User: The target is a DUF2505 domain-containing protein from Nocardiaceae.

Target sequence: MPRPIAHSASVPASVDKVHAALVSEQYWKDRVADIGGPGAELVSITAINGTISVVISQSIPEDELPAAVTAFKKGPLVIERSESWGPFGGNRAEGKFGATVEGAPASISGTTLLEGDATSSTLSLSGTTEVKIPLFGSKIESMISEQVLALIDNEHEYTGNWIDKNL

Starting nanobody, numbered sequentially: QVQLVETGGGLVQPGGSLRLSCTASGFFVIFHNVTWYRQAPGKQRELVAVIRGISGSTNYTDSVRGRFTISRDNTKNMVYLQMNSLKPEDTAVYYCNVSGRDSWGQGTQVTVSS

Modelled complex:
Amino acid sequence: MPRPIAHSASVPASVDKVHAALVSEQYWKDRVADIGGPGAELVSITAINGTISVVISQSIPEDELPAAVTAFKKGPLVIERSESWGPFGGNRAEGKFGATVEGAPASISGTTLLEGDATSSTLSLSGTTEVKIPLFGSKIESMISEQVLALIDNEHEYTGNWIDKNL
Amino acid sequence: QVQLVETGGGLVQPGGSLRLSCTASGFFVIFHNVTWYRQAPGKQRELVAVIRGISGSTNYTDSVRGRFTISRDNTKNMVYLQMNSLKPEDTAVYYCNVSGRDSWGQGTQVTVSS
């Protein structure tokens, strides 16, 4: 049974600046380079009319993986992530996110929400994590969800810092 | 249950070296920003060094840059702080923690004294 995942974080920047960053090709290039890790790659990016659609690949070499992962996944851990954001209006924008693991029956999907005012913003997400491994899926889903939330926190912190430097 | 346990502190002379260890359980260090902090008596806890999650990039407070090195072993789930050229002002209890966590371990005492 898929495990629900939910997260909310504040960014100390105006909501229009956060949306401007999220739909910027340069933001995604910079984010991948700065915090994506050595195997990170911007696979595709399409920015049209105040919207964005992004696919990113992140890779962790097998010799850097915890034993809990290598017990059922050989080779590097390759995560393909997608994120999209719709147009800004009414101090609000909506989006989608997803992630899959190459060669493993694990996926994350859901929706995102940006809302706020002229001084601060809230980035929220809601979705599910699913690992299709009999008998152990829910325990592993819990562990993956916790690690993904840590990554999302780091990315939200990066967003604030990027805005300060570029907008 | 997230836990981080600090070890490796001790008494050293100025100019000496120590290596601190941070043993993590309940999470995997490769996915988290892990930070060493220190707190001298009567002072606020201050950031010393950070190692960022997947990227592994590091940063240091100015007073330790060039003398301290943060590193990790992701397979053993450990983070280290190599402290060289120690000075009396490095005397403190040292803690490791992850971003956003309000709980602190016991820390490990480092005392630099002649």

Advisor: All structures and binding changes here are computer predictions, not laboratory measurements.

User: Binder Phe28 rests against target Pro66, Ala68, Met143 and Gln147. Briefly: F28Y and binding?

Advisor: Essentially no predicted effect, so Phe28 stays. Tyrosine keeps only Pro66 and Gln147, suggesting some tolerance here.

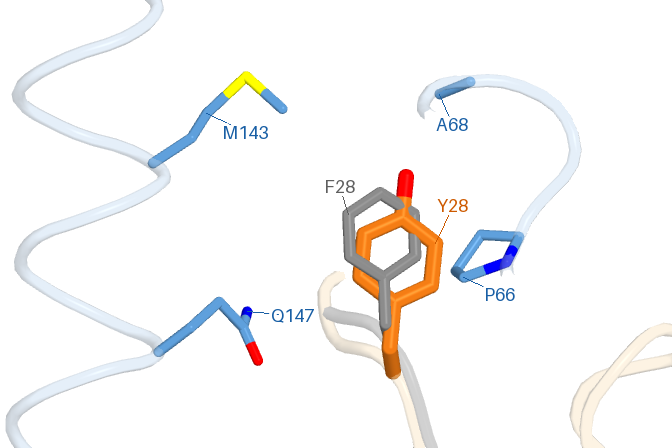
F28Y near target Pro66 and Gln147, with old side chains gray, new ones orange and target residues blue. Here and below, any dashes link polar atoms that lie close in one sampled model; the description keeps to bonds found in a majority of the models.

User: Binder His32 hydrogen-bonds to target Gln147 and touches Ala150, while binder Ser55 touches target Ile35. Is H32V with S55A bad news?

Advisor: No, the prediction is neutral, and neither is kept. Both nonpolar replacements retain the packing, and the lost hydrogen bond seems dispensable.

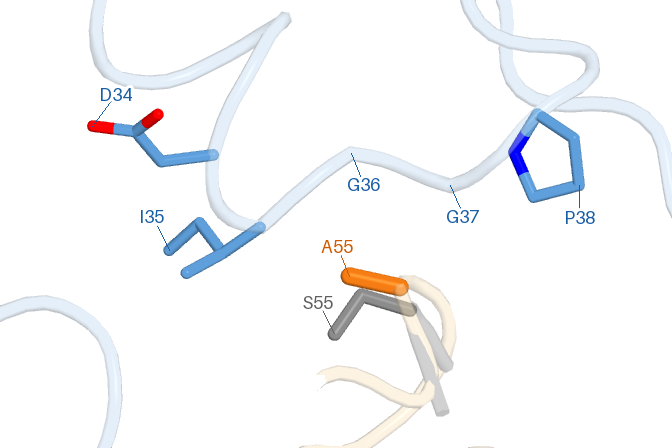
S55A near target Ile35.

User: Binder Phe31 lies against target Ile60, Gln147 and Leu151. Good or bad: F31Y with F28S?

Advisor: Bad for predicted binding, with no reliable placement on the target. Shrinking one ring and adding a hydroxyl to the other may weaken hydrophobic packing.

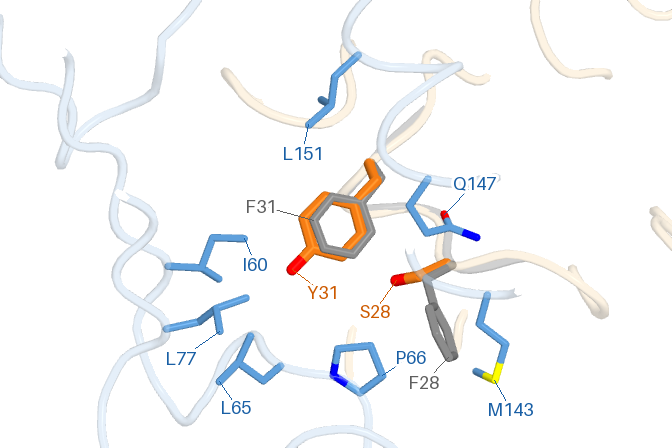
F31Y and F28S overlaid on the earlier pose, near target Ile60 and Pro66.

User: Binder Gly100, in CDR3, has no steady contact. How does G100Q compare with the running best?

Advisor: It probably outperforms it, and is kept. Glutamine reaches target Ala150 and hydrogen-bonds to Asp153, apparently extending the interface along that helix.

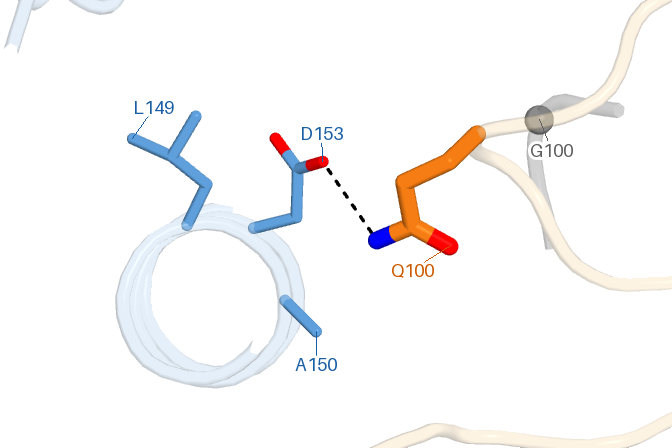
G100Q near target Ala150 and Asp153.

User: Binder Ile54, in CDR2, touches target Ile60 and Leu151. Does I54T with F28Q improve affinity?

Advisor: No, predicted affinity drops sharply, and the binding position becomes uncertain. Both substitutions put polar groups against greasy surfaces, so either could be responsible.

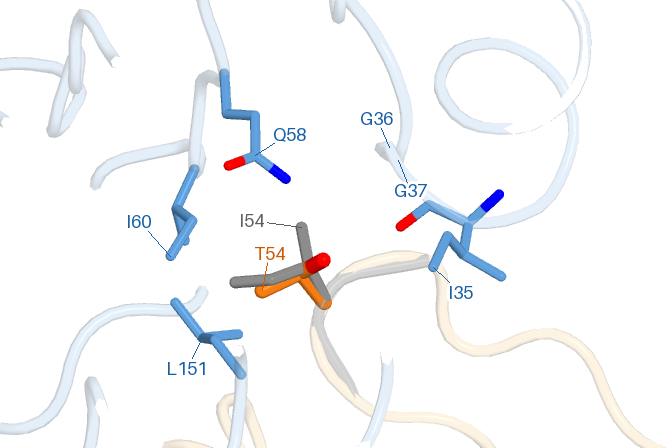
I54T overlaid on the earlier pose, near target Ile60 and Leu151.

User: Binder Ser99 grazes target Asp153, and binder Phe31 still covers target Ile60 and Leu151. Briefly: F31R with S99T?

Advisor: The pair greatly impairs predicted binding, leaving no convincing complex. Burying arginine's charge is the likelier problem, though threonine's share is unknown.

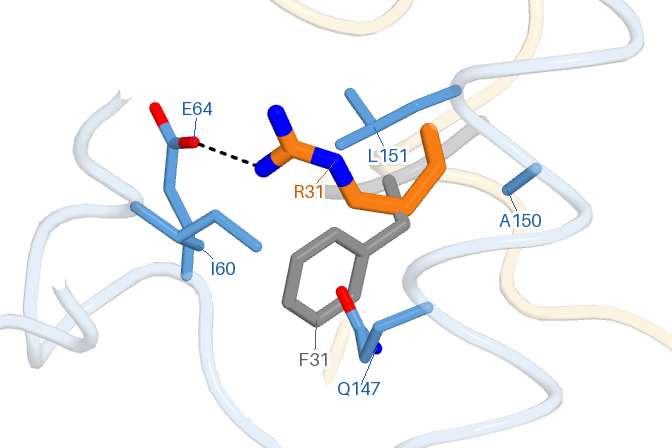
F31R near target Ile60 and Leu151.

User: Binder Ile30 contacts target Ile60, and binder Ser55 contacts target Ile35. Is I30L with S55H bad news?

Advisor: No, predicted binding rises, and both are carried forward. Each keeps its partner, while binder Gln100 loses its contacts, so the contacts don't explain the gain.

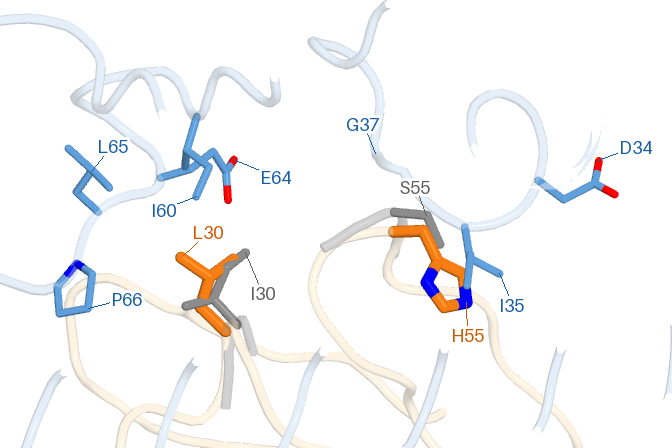
S55H and I30L near target Ile35 and Ile60.

User: Good or bad: H55S, reverting the binder histidine beside target Ile35?

Advisor: Bad, in the prediction, so His55 stays. Serine still touches Ile35, and binder Asn33 and Arg52 even gain contacts. Histidine itself therefore helps, perhaps by covering Ile35 more fully.

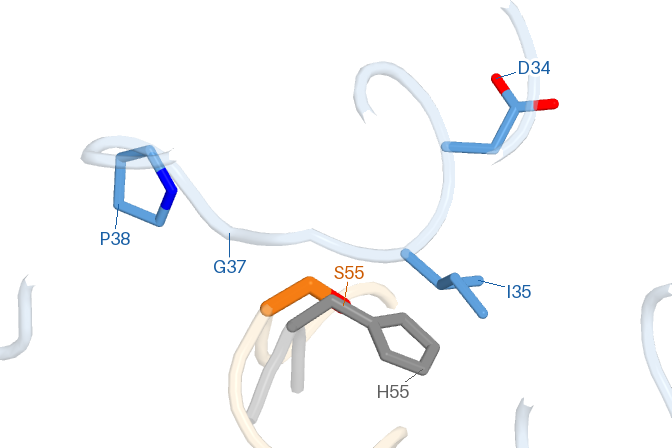
H55S near target Ile35 and Gly37.

User: Binder Leu30 leans on target Ile60. How does L30F compare with the running best?

Advisor: It probably falls far short, with no dependable pose. Since isoleucine and leucine both fit, the rigid ring may be too bulky.

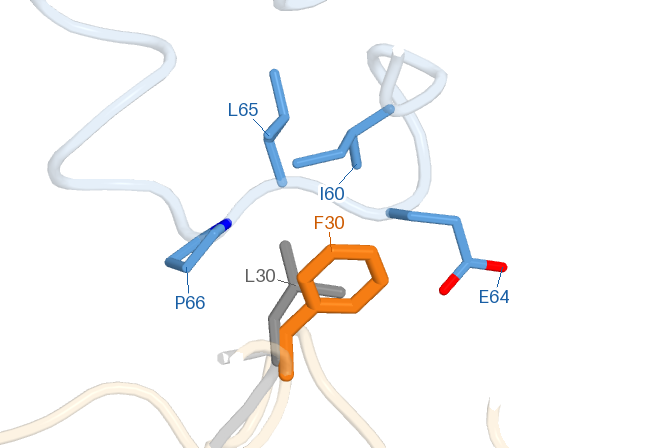
L30F near target Ile60 and Pro66.

User: Binder Leu30 and Phe31 share target Ile60. Does L30S with F31Y improve affinity?

Advisor: No, predicted affinity plunges, and the nanobody has no clear placement. Two hydroxyls probably suit this nonpolar patch poorly, though their effects can't be separated.

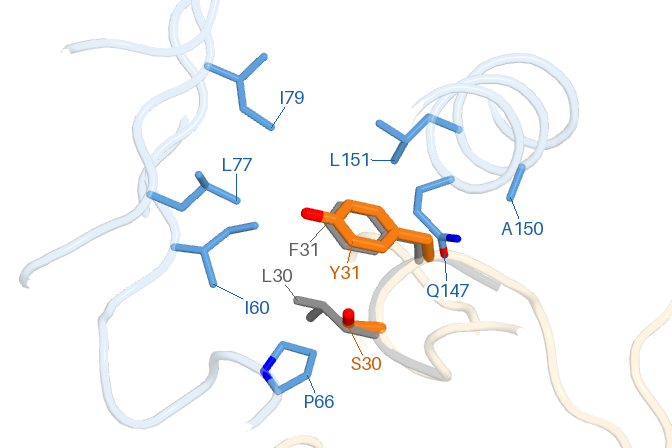
F31Y and L30S overlaid on the earlier pose, near target Ile60 and Leu151.

User: Binder Phe27 brushes target Gln147, and binder Asn33 hydrogen-bonds to target Asn154. Briefly: F27Q and N33Q, plus F28Y and H55V at the positions already discussed?

Advisor: They severely impair predicted binding, and the pose is unresolved. F28Y was tolerated earlier, so suspicion falls on the others, including the loss of His55, or on the combination.

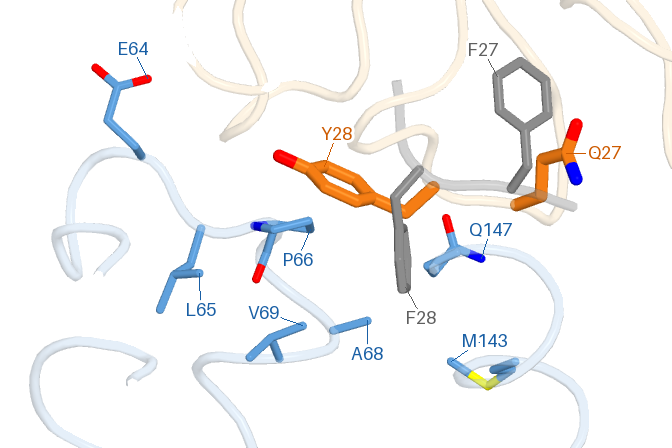
F28Y and F27Q overlaid on the earlier pose, near target Pro66 and Gln147.

User: Binder Arg52 forms a salt bridge with target Glu157, and binder Phe28 holds its original contacts. Is F28L with R52K bad news?

Advisor: No, predicted binding improves, and both are kept. Lysine preserves the bridge, while leucine retains target Pro66 and Gln147, including the backbone hydrogen bond. Position 28 evidently needs no ring, but the source of the gain is unclear.

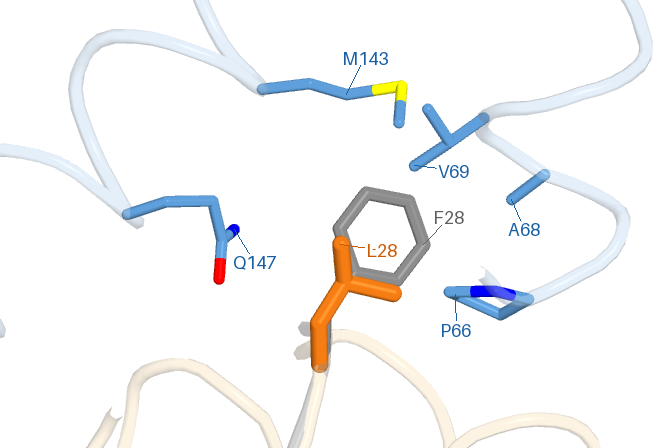
F28L near target Pro66, Met143 and Gln147.

User: Binder Val29 makes no consistent target contact. Good or bad: V29L?

Advisor: Good for predicted binding, and it joins the running best. Leucine makes no steady contact either, but neighboring contacts shift: binder Leu28 gains target Met143, binder Phe31's backbone bonds to target Gln147, and binder Leu30 leaves target Ile60. It may work by reshaping CDR1.

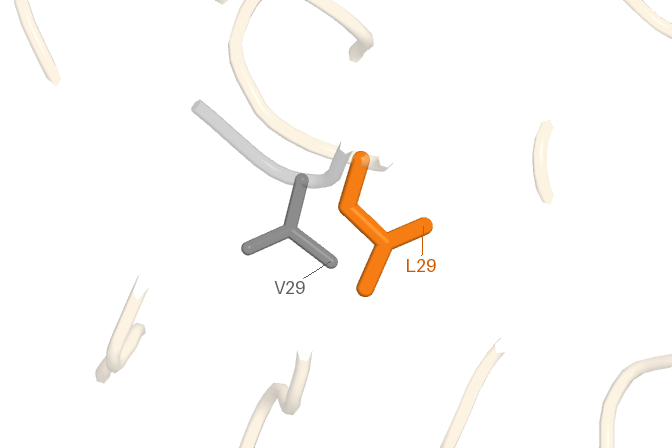
V29L, with no target residue close enough to draw.

User: Binder Arg101 pairs with target Glu146, and binder Leu28 touches target Pro66 and Met143. How does R101V with L28Y, L29P and I54T compare with the running best?

Advisor: It probably does far worse, yielding no trustworthy pose. Losing the salt bridge, constraining CDR1 with proline and making position 54 polar could each contribute.

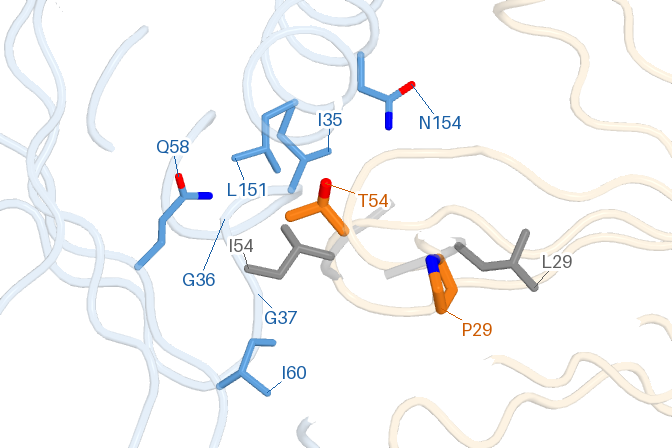
I54T and L29P overlaid on the earlier pose, with target Ile60 and Leu151.

User: Binder His32 now touches only target Ala150. Does H32Q improve affinity?

Advisor: No, predicted affinity is steady, so it isn't kept. Glutamine hydrogen-bonds to target Gln147 and the Glu146 backbone, but binder Gln100 loses its bond to target Ala150, possibly offsetting that.

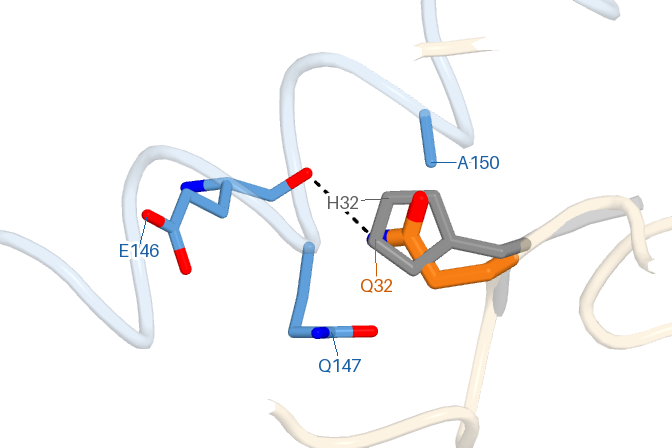
H32Q near target Glu146, Gln147 and Ala150.

User: Binder Asn33 bonds to target Asn154, while binder Ser57 and Ser99 lack steady contacts. Briefly: N33R, S57N and S99K, together with H32Q?

Advisor: They improve predicted binding, and all four are kept. Binder Arg33 and Lys99 form salt bridges with target Glu157 and Asp153, respectively. Binder Asn57 hydrogen-bonds to target Asp34's backbone, and binder Gln32 makes the same bonds as before. H32Q alone was neutral, so matching the acidic helix with positive charges is a plausible explanation, though no substitution can claim the credit.

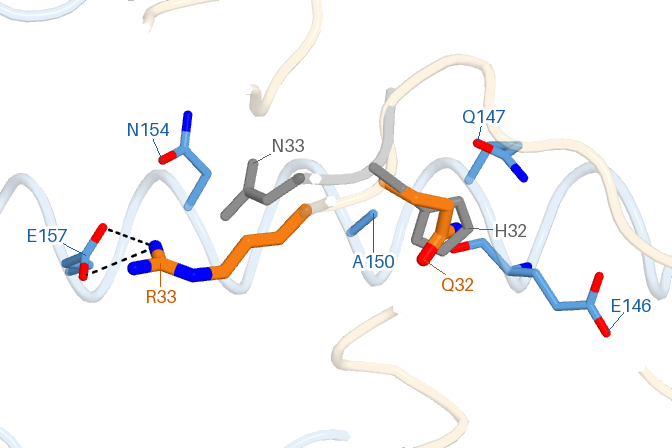
H32Q and N33R near target Gln147 and Glu157.

User: Binder Leu29 only skims target Gln147. Is L29D bad news?

Advisor: Yes, predicted binding suffers badly, and no clear pose emerges. Valine and leucine both work here, so a charge may disrupt hydrophobic support for the loop.

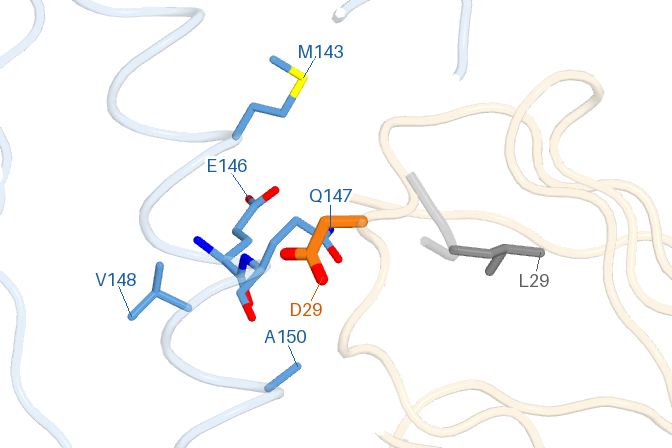
L29D overlaid on the earlier pose, near target Glu146 and Gln147.

User: Which design is best overall, and what does this target want?

Advisor: The best carries F28L, V29L, I30L, H32Q, N33R, R52K, S55H, S57N, S99K and G100Q. It is predicted to bind far better than the start, with a confidently modelled interface.

Final sequence: QVQLVETGGGLVQPGGSLRLSCTASGFLLLFQRVTWYRQAPGKQRELVAVIKGIHGNTNYTDSVRGRFTISRDNTKNMVYLQMNSLKPEDTAVYYCNVKQRDSWGQGTQVTVSS

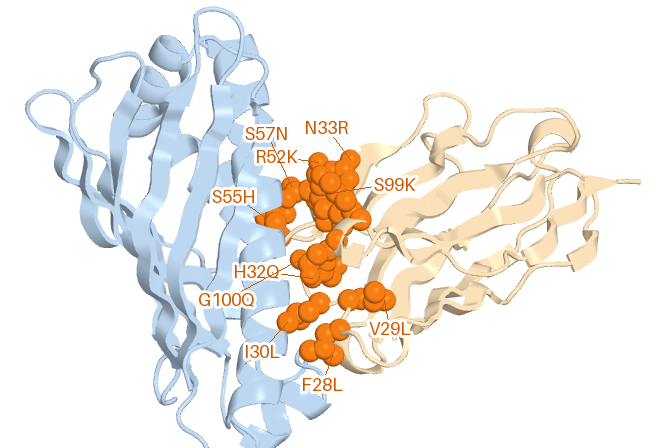
The final complex, with the target pale blue, the binder pale orange and changed side chains as orange spheres.

The predictions favor a hydrophobic center. Binder Phe31 and Ile54 cover target Ile60 and Leu151, binder Leu28 and Leu30 meet target Pro66, and binder Leu29 probably supports the loop. Histidine beats serine at binder position 55, against target Ile35.

Around that center, they favor positive and hydrogen-bonding side chains. Binder Arg33 and Lys52 pair with target Glu157, Lys99 with Asp153, and Arg101 with Glu146. Binder Gln100 also helps, ending up against target Glu146, whereas position 32 accepts several side chains.

They argue against a bulky ring at binder position 30 and a negative charge at 29. Polar or charged replacements at 28, 30, 31 and 54 also look risky, although, apart from the tolerated Tyr28, these appeared only alongside other substitutions.